Biochemist: The target is an RNA 2',3'-cyclic phosphodiesterase from Bacillaceae, and the binder is a nanobody.

Target: MTKTHFFYALTLPDETKGFLKQTSERIKSEFAFKKWLHQDDYHITLAFLGDAPEEMRQKSLEFVNDALTEASRIDLQLDNIGIFGNVETPRILWAGMKPSEQLNNLRKKIYVACEEACFTLDKKPFKPHITLARKFTENAFQLHRMQELADISNRAHRFQGAAVTLYQTHLGQAPSYQPIATFSLKKRV

Starting nanobody: QVQLVESGGGLVQPGGSLRLSCAASGFLFDFYDMAWFRQAPGKEREGVSWLDNYTDDATYVDSVKDRFTISRHNANNTVYLQMNMLKPEDTAIYYCAAGMGKGNFGKPSAVAYWGQGTQVTVSS

Predicted starting complex, target first:
Amino acid sequence: MTKTHFFYALTLPDETKGFLKQTSERIKSEFAFKKWLHQDDYHITLAFLGDAPEEMRQKSLEFVNDALTEASRIDLQLDNIGIFGNVETPRILWAGMKPSEQLNNLRKKIYVACEEACFTLDKKPFKPHITLARKFTENAFQLHRMQELADISNRAHRFQGAAVTLYQTHLGQAPSYQPIATFSLKKRV
Amino acid sequence: QVQLVESGGGLVQPGGSLRLSCAASGFLFDFYDMAWFRQAPGKEREGVSWLDNYTDDATYVDSVKDRFTISRHNANNTVYLQMNMLKPEDTAIYYCAAGMGKGNFGKPSAVAYWGQGTQVTVSS
């Protein structure tokens, strides 16, 4: 079975994708990871659905549409660089952002809508992040040096989250994520 | 196609050791908690150990604590279970599993993908 995966994400503006690409190139000059994400694959995951059987997936689209009827665009600011996994051999390199109640609220709307469509979702606390690279390939990772090289906090990149997209994954492709449906958020009054 | 392929099972004397391997392919490996389950003859499948997909924190059932070690290796999308000080009650089919959320994980119903299983027999 060639089932693919589906997830809802906040879509990033092209300017932000370009900023993150440049950041990734600076980090790449001193740090080796097995896979660096294509800039068109940068996103903030809101809900990971896994296989997402078609009937449940279609219901999630209906419920997400309803949940986002009154949802406004959100302002975000990139802040710091971090890792997931073992601190000496991290599995995931990510860009973070300043805390945002608007983002937490948006994620909650998507999460509830997907549960109403009968998905069983990850119950871990929401940790918003933008994955840049996977699988560090050297010994003795140096987070402090990476943070200096990335210099994200000092650059204070601000952006607006303006759309939620359901993506389908295509393993082995770059870019890997195909937009299936996009929900534009309303301009603020 | 999603595949979880276990290896390393076999027959061992009490007090012995085995290392199980699980090769994973066909899915976004880093988005799932990875786990080992086991099913002894006549019993329900039960969780043994699992790794958090973000922190790599390991969790173990009490009966295997300090004897079993779960690990994940970045290069190969492979999960291991090092089993030391094996006892006859560890005899079971061992399954590699992938699932989401520690609130759900540890129960068979929370698993999204199962391996085919590998037999471990501890015989005095």

What does the site look like?

Structural biologist: Its strands and loops carry many basic residues, including Lys35, Arg91, Lys124, Lys127, Arg134 and Lys135, alongside His5, Phe48, Phe84 and Leu171. Numbering runs sequentially along each chain, without an antibody scheme. All structures and outcomes here come from computational prediction, not measurement.

Biochemist: Take the starting nanobody and change aspartate 30 to glutamate, tyrosine 32 to asparagine and tyrosine 54 to aspartate.

Structural biologist: Predicted binding is far weaker. Originally, Asp30 forms salt bridges with the target's Arg91 and Arg134, while Tyr32 lies against target His5 and Phe48, and Tyr54 against target Phe84 and His129. Losing both rings may matter, but the variant has no reliable pose to inspect.

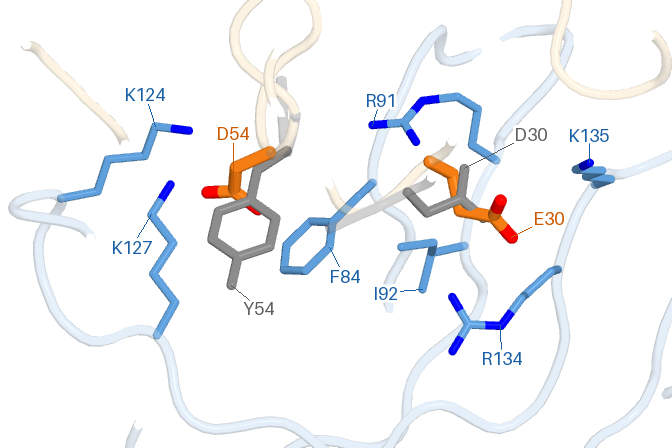
Tyrosine 54 to aspartate and aspartate 30 to glutamate, laid onto the earlier pose near target Phe84, Arg91 and Arg134, with old side chains gray, new ones orange and target residues blue. The close-ups each come from a single predicted structure, whose polar contacts are dashed; only those that persist from model to model count as bonds in the text.

Biochemist: What about phenylalanine 31 to tyrosine, tyrosine 54 to aspartate and asparagine 104 to serine?

Structural biologist: The predicted effect is negative. In the start, Phe31 in CDR1 rests on the target's Phe48, and Asn104 in CDR3 on its Lys123. The variant's placement is uncertain, so the fate of those contacts is unknown.

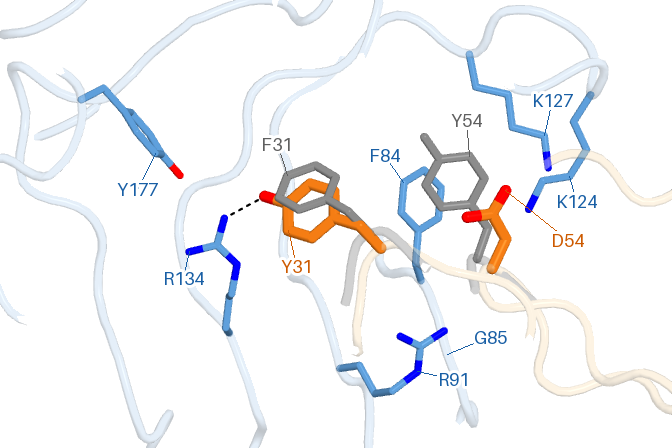
Tyrosine 54 to aspartate and phenylalanine 31 to tyrosine, with target Phe84, Arg134 and Tyr177.

Biochemist: And tyrosine 32 to lysine, tyrosine 54 to glutamate and aspartate 56 to glutamate?

Structural biologist: That is predicted to be very damaging, and no convincing pose emerges. Lysine replaces a ring that hydrogen-bonds to the target's His5, and the longer acid at 56 might upset a salt bridge with target Arg91.

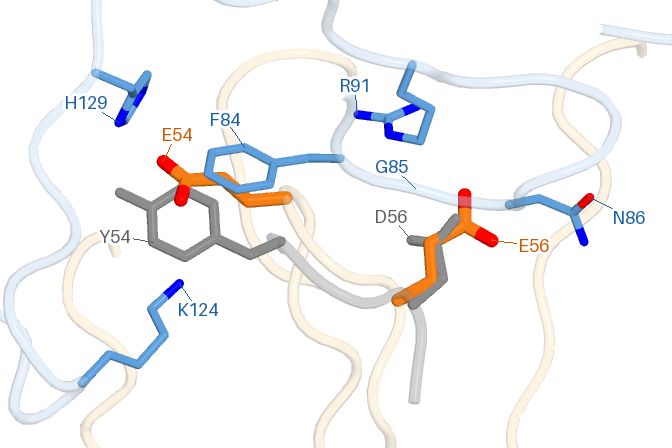
Tyrosine 54 to glutamate and aspartate 56 to glutamate, with target Phe84, Asn86 and Arg91.

Biochemist: Suppose we combine tyrosine 32 to asparagine, asparagine 53 to tryptophan and tyrosine 54 to glutamate.

Structural biologist: This is predicted to destabilize the complex greatly. Asn53 in CDR2 originally hydrogen-bonds to the target's Arg91 and Lys124. Tryptophan could crowd that polar spot, though the new arrangement is unresolved.

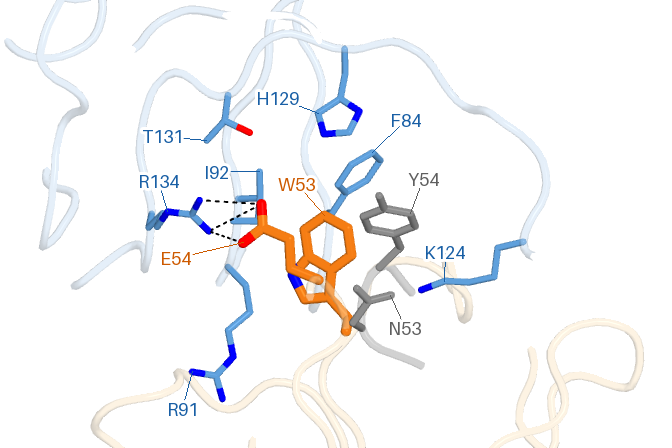
Asparagine 53 to tryptophan and tyrosine 54 to glutamate, with target Phe84, Arg91 and Lys124.

Biochemist: How about phenylalanine 31 to tyrosine, aspartate 56 to glutamate and methionine 100 to tyrosine?

Structural biologist: Predicted binding is much weaker. Phe31 and Met100 both lean on the target's Phe48 in the start. Larger, more polar replacements may fit poorly there, but without a dependable pose that is conjecture.

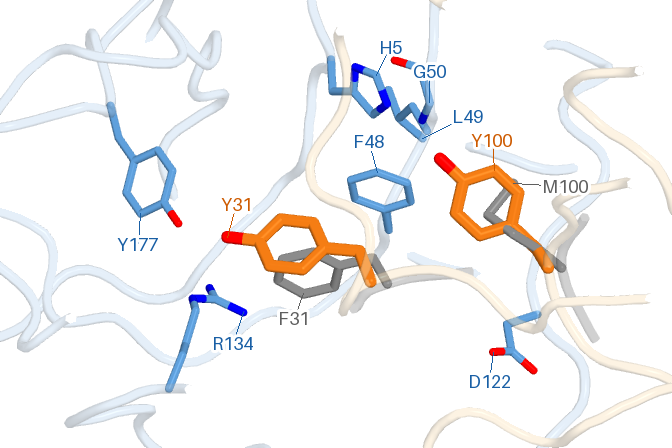
Methionine 100 to tyrosine and phenylalanine 31 to tyrosine, laid onto the earlier pose near target His5, Phe48 and Arg134.

Biochemist: What happens with phenylalanine 27 to isoleucine and aspartate 52 to lysine?

Structural biologist: The predicted effect is strongly negative. Phe27 only grazes the target's His5 and Leu171, whereas Asp52 pairs with its Lys124. Reversing that charge could turn attraction into repulsion, although the variant cannot be placed confidently.

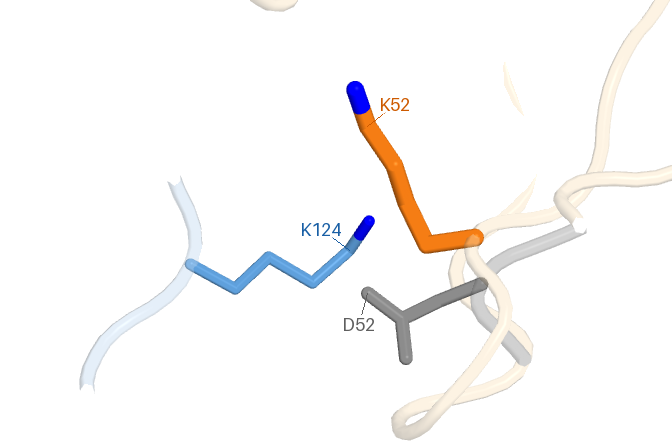
Aspartate 52 to lysine, with target Lys124.

Biochemist: And leucine 28 to phenylalanine, tyrosine 32 to serine and asparagine 104 to leucine?

Structural biologist: These are predicted to be highly damaging, with no trustworthy pose. Leu28 originally sits against the target's Thr169 and Leu171, and serine is probably too small to cover target His5 and Phe48 as Tyr32 does. The start remains the best design so far.

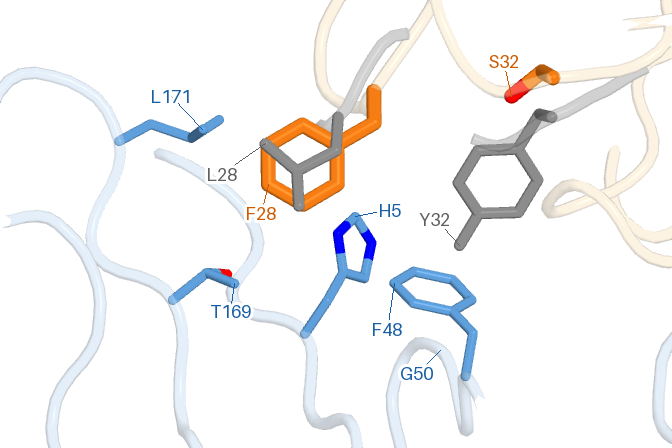
Leucine 28 to phenylalanine and tyrosine 32 to serine, with target His5, Phe48 and Leu171.

Biochemist: What about phenylalanine 29 to tyrosine and tyrosine 54 to glutamate?

Structural biologist: Predicted binding is stronger, and both are carried forward. Position 29 goes from no stable contact to brushing the target's Arg91. Glu54 gives up target His129 but keeps the packing on Phe84 and the backbone hydrogen bond to Gly85. The nanobody's Asp30 gains a salt bridge to target Lys135, while its Gln1 stops packing on target Met1. Neither replacement can take sole credit, but the earlier losses with Glu54 probably owe much to its companions.

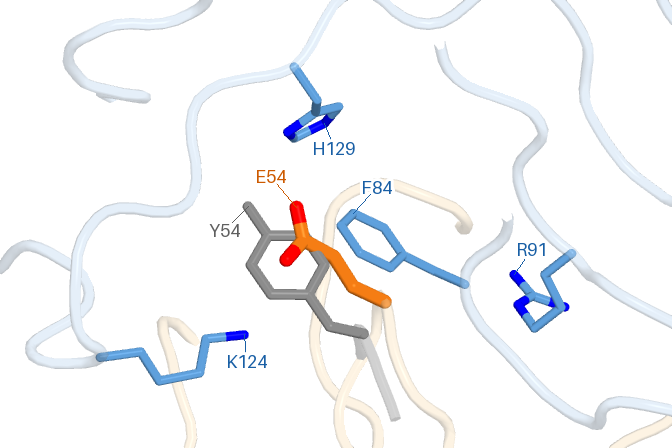
Tyrosine 54 to glutamate, with target Phe84, Arg91, Lys124 and His129.

Biochemist: On that design, what about phenylalanine 31 to leucine and aspartate 52 to lysine?

Structural biologist: The pair is predicted to destabilize the complex severely. It removes a ring lying against the target's Phe48 and Arg134 and again reverses the charge facing its Lys124. Either could be responsible, and the pose is too uncertain to say.

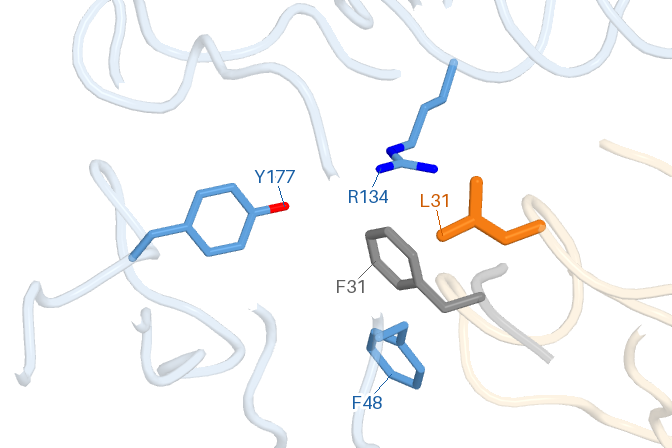
Phenylalanine 31 to leucine, with target Phe48, Arg134 and Tyr177.

Biochemist: And glycine 26 to aspartate, asparagine 53 to serine and methionine 100 to arginine?

Structural biologist: The predicted effect is positive, making this the best design so far. Gly26 offered a backbone hydrogen bond to the target's Lys3, whereas Asp26 forms salt bridges with its Lys35 and Lys135. Ser53 hydrogen-bonds to target Arg91 and Lys124, which Asn53 was by now hardly reaching. Arg100 lies against target Phe48 as methionine did, and the nanobody's Phe27 settles onto target Lys3, Thr4 and Leu171. The new charge pairs plausibly help, but all three replacements arrive together.

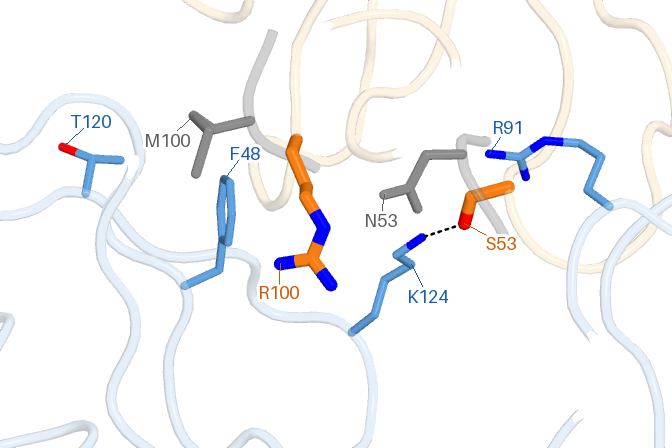
Asparagine 53 to serine and methionine 100 to arginine, with target Phe48, Arg91 and Lys124.

Biochemist: What does glutamate 54 to isoleucine do alone?

Structural biologist: Predicted binding is weaker. In the best design so far, Glu54 also forms a salt bridge with the target's Lys127. Isoleucine keeps the contact with target Phe84 but loses that bridge and the backbone bond to Gly85, suggesting that hydrophobic packing alone is not enough here.

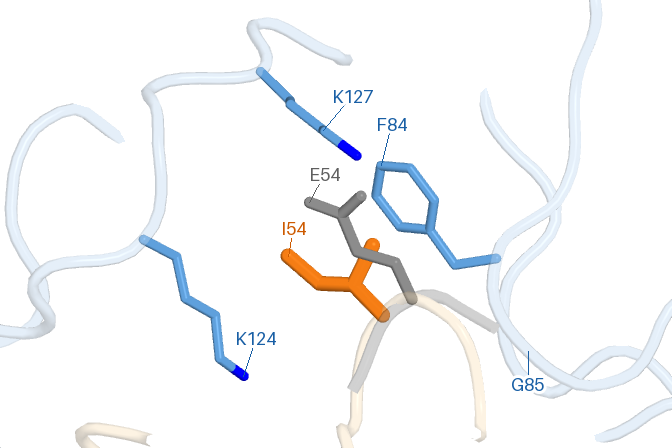
Glutamate 54 to isoleucine, with target Phe84, Gly85 and Lys127.

Biochemist: And aspartate 26 to leucine?

Structural biologist: It is predicted to be damaging. The salt bridges to the target's Lys35 and Lys135 disappear, and leucine merely skims Lys135. Several contacts elsewhere shift too. This single replacement supports the idea that the two lysines favor an acidic partner.

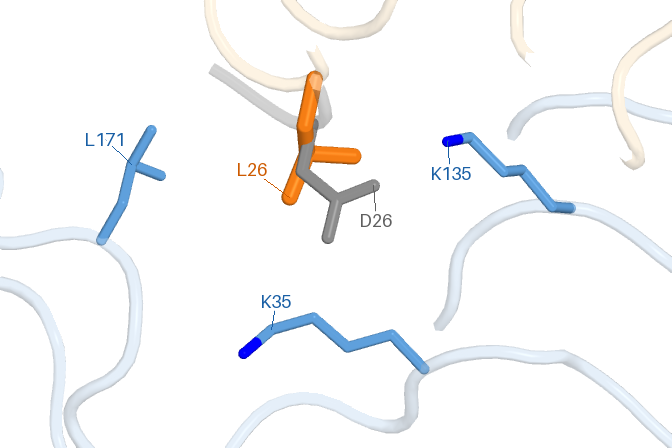
Aspartate 26 to leucine, with target Lys35, Lys135 and Leu171.

Biochemist: How does leucine 28 to isoleucine fare?

Structural biologist: It is predicted to be advantageous and is kept. At this stage neither side chain touches the target consistently, so the contacts do not explain the gain. Branching closer to the backbone might influence the shape of CDR1.

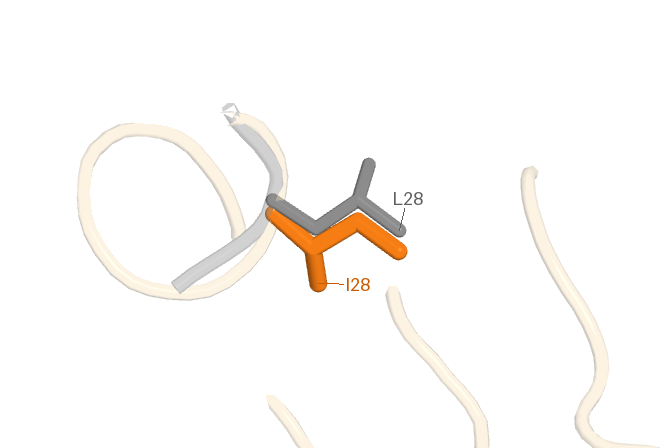
Leucine 28 to isoleucine, with no target residue close enough to draw.

Biochemist: What about phenylalanine 31 to tryptophan, aspartate 52 to glycine and threonine 55 to serine?

Structural biologist: Predicted binding is far weaker. Phe31 now rests on the target's His5, Arg134 and Leu171. Tryptophan keeps His5 but trades the other two for Phe7, Phe48 and Tyr177, and the nanobody's Asn74 loses its hydrogen bond to the backbone of target Phe136. Positions 52 and 55 have little contact before or after. The larger ring may shift the fit, or glycine may loosen CDR2.

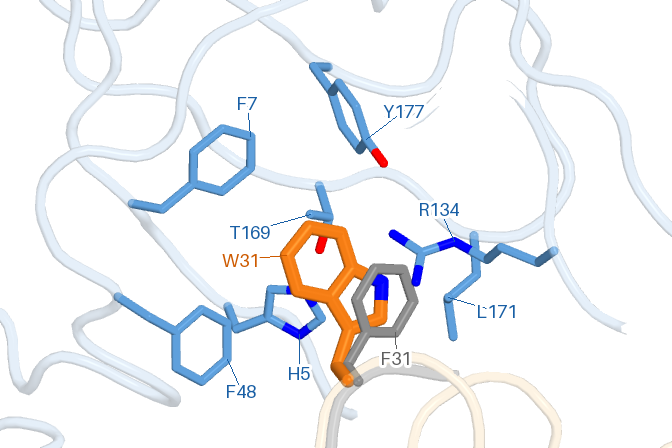
Phenylalanine 31 to tryptophan, with target His5, Phe7, Phe48, Arg134, Leu171 and Tyr177.

Biochemist: And aspartate 33 to glutamine?

Structural biologist: It is predicted to be tolerated, with essentially no change, and is not adopted. Asp33 paired with the target's Lys124 in the start, but here neither it nor glutamine makes a lasting contact, so the charge appears dispensable.

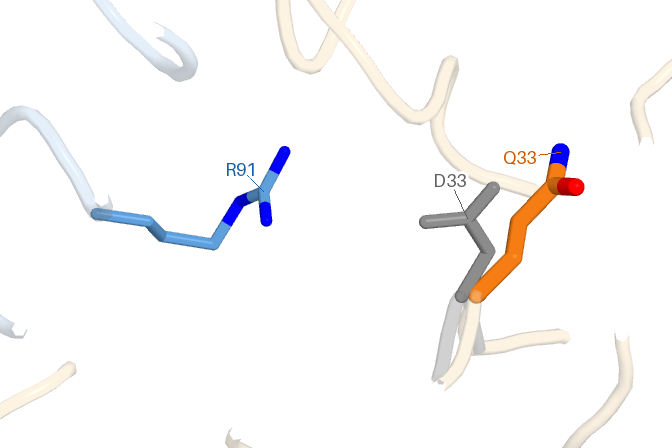
Aspartate 33 to glutamine, with target Arg91.

Biochemist: What about tyrosine 32 to leucine and arginine 100 to threonine?

Structural biologist: The predicted effect is strongly negative. Leucine loses the contact Tyr32 makes with the target's Phe48. Thr100 reaches Phe48, where Arg100 now only grazes target Asp122, yet that apparently does not compensate. The nanobody's Phe27 also leaves target Lys3 and Thr4, and Asp30 swaps a backbone hydrogen bond from target Arg134 to Arg91, suggesting that CDR1 shifts.

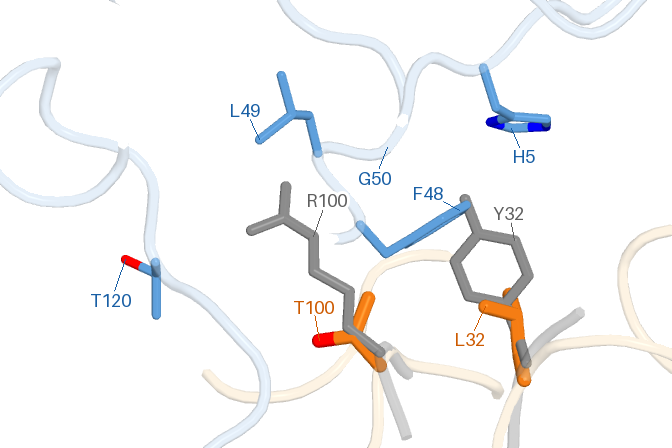
Arginine 100 to threonine and tyrosine 32 to leucine, with target His5, Phe48 and Gly50.

Biochemist: Which design is best overall?

Structural biologist: The one carrying Asp26, Ile28, Tyr29, Ser53, Glu54 and Arg100. Its predicted binding is far stronger than the start's, and its interface is modelled with confidence.

Final nanobody: QVQLVESGGGLVQPGGSLRLSCAASDFIYDFYDMAWFRQAPGKEREGVSWLDSETDDATYVDSVKDRFTISRHNANNTVYLQMNMLKPEDTAIYYCAAGRGKGNFGKPSAVAYWGQGTQVTVSS

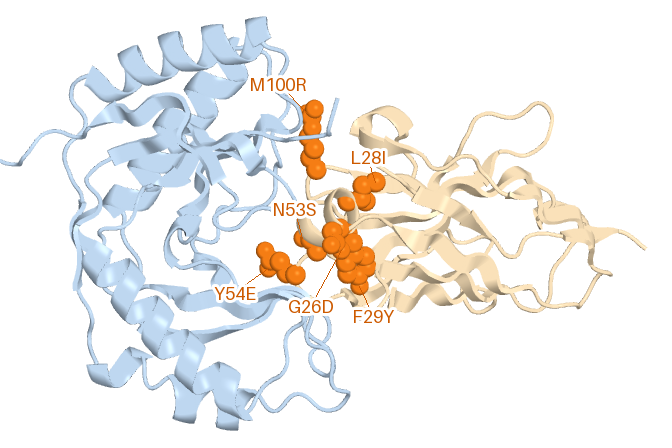
The final complex, with the target pale blue, the nanobody pale orange and side chains that differ from the start as orange spheres.

Biochemist: So what does this target want from a binder?

Structural biologist: The predictions favor acids facing its basic residues. In the nanobody, Asp26 and Asp30 pair with target Lys35 and Lys135, Glu54 with target Lys127, and Asp56 with target Arg91. Single replacements support the acids at 26 and 54 most directly.

They also favor aromatic rings in CDR1: Phe27 and Phe31 against the target's His5 and Leu171, Tyr29 against its Arg91 and Lys135, and Tyr32 against its Phe48. Small, polar Ser53 and the framework's Asn74 and Asn77 add hydrogen bonds, while isoleucine is preferred to leucine at 28 for reasons that remain unclear.

The predictions argue against leucine at 26 and isoleucine at 54. Every variant that replaces Phe31 or Tyr32, or puts lysine at 52, is also predicted to bind more weakly, so those changes are best avoided, although none appears on its own.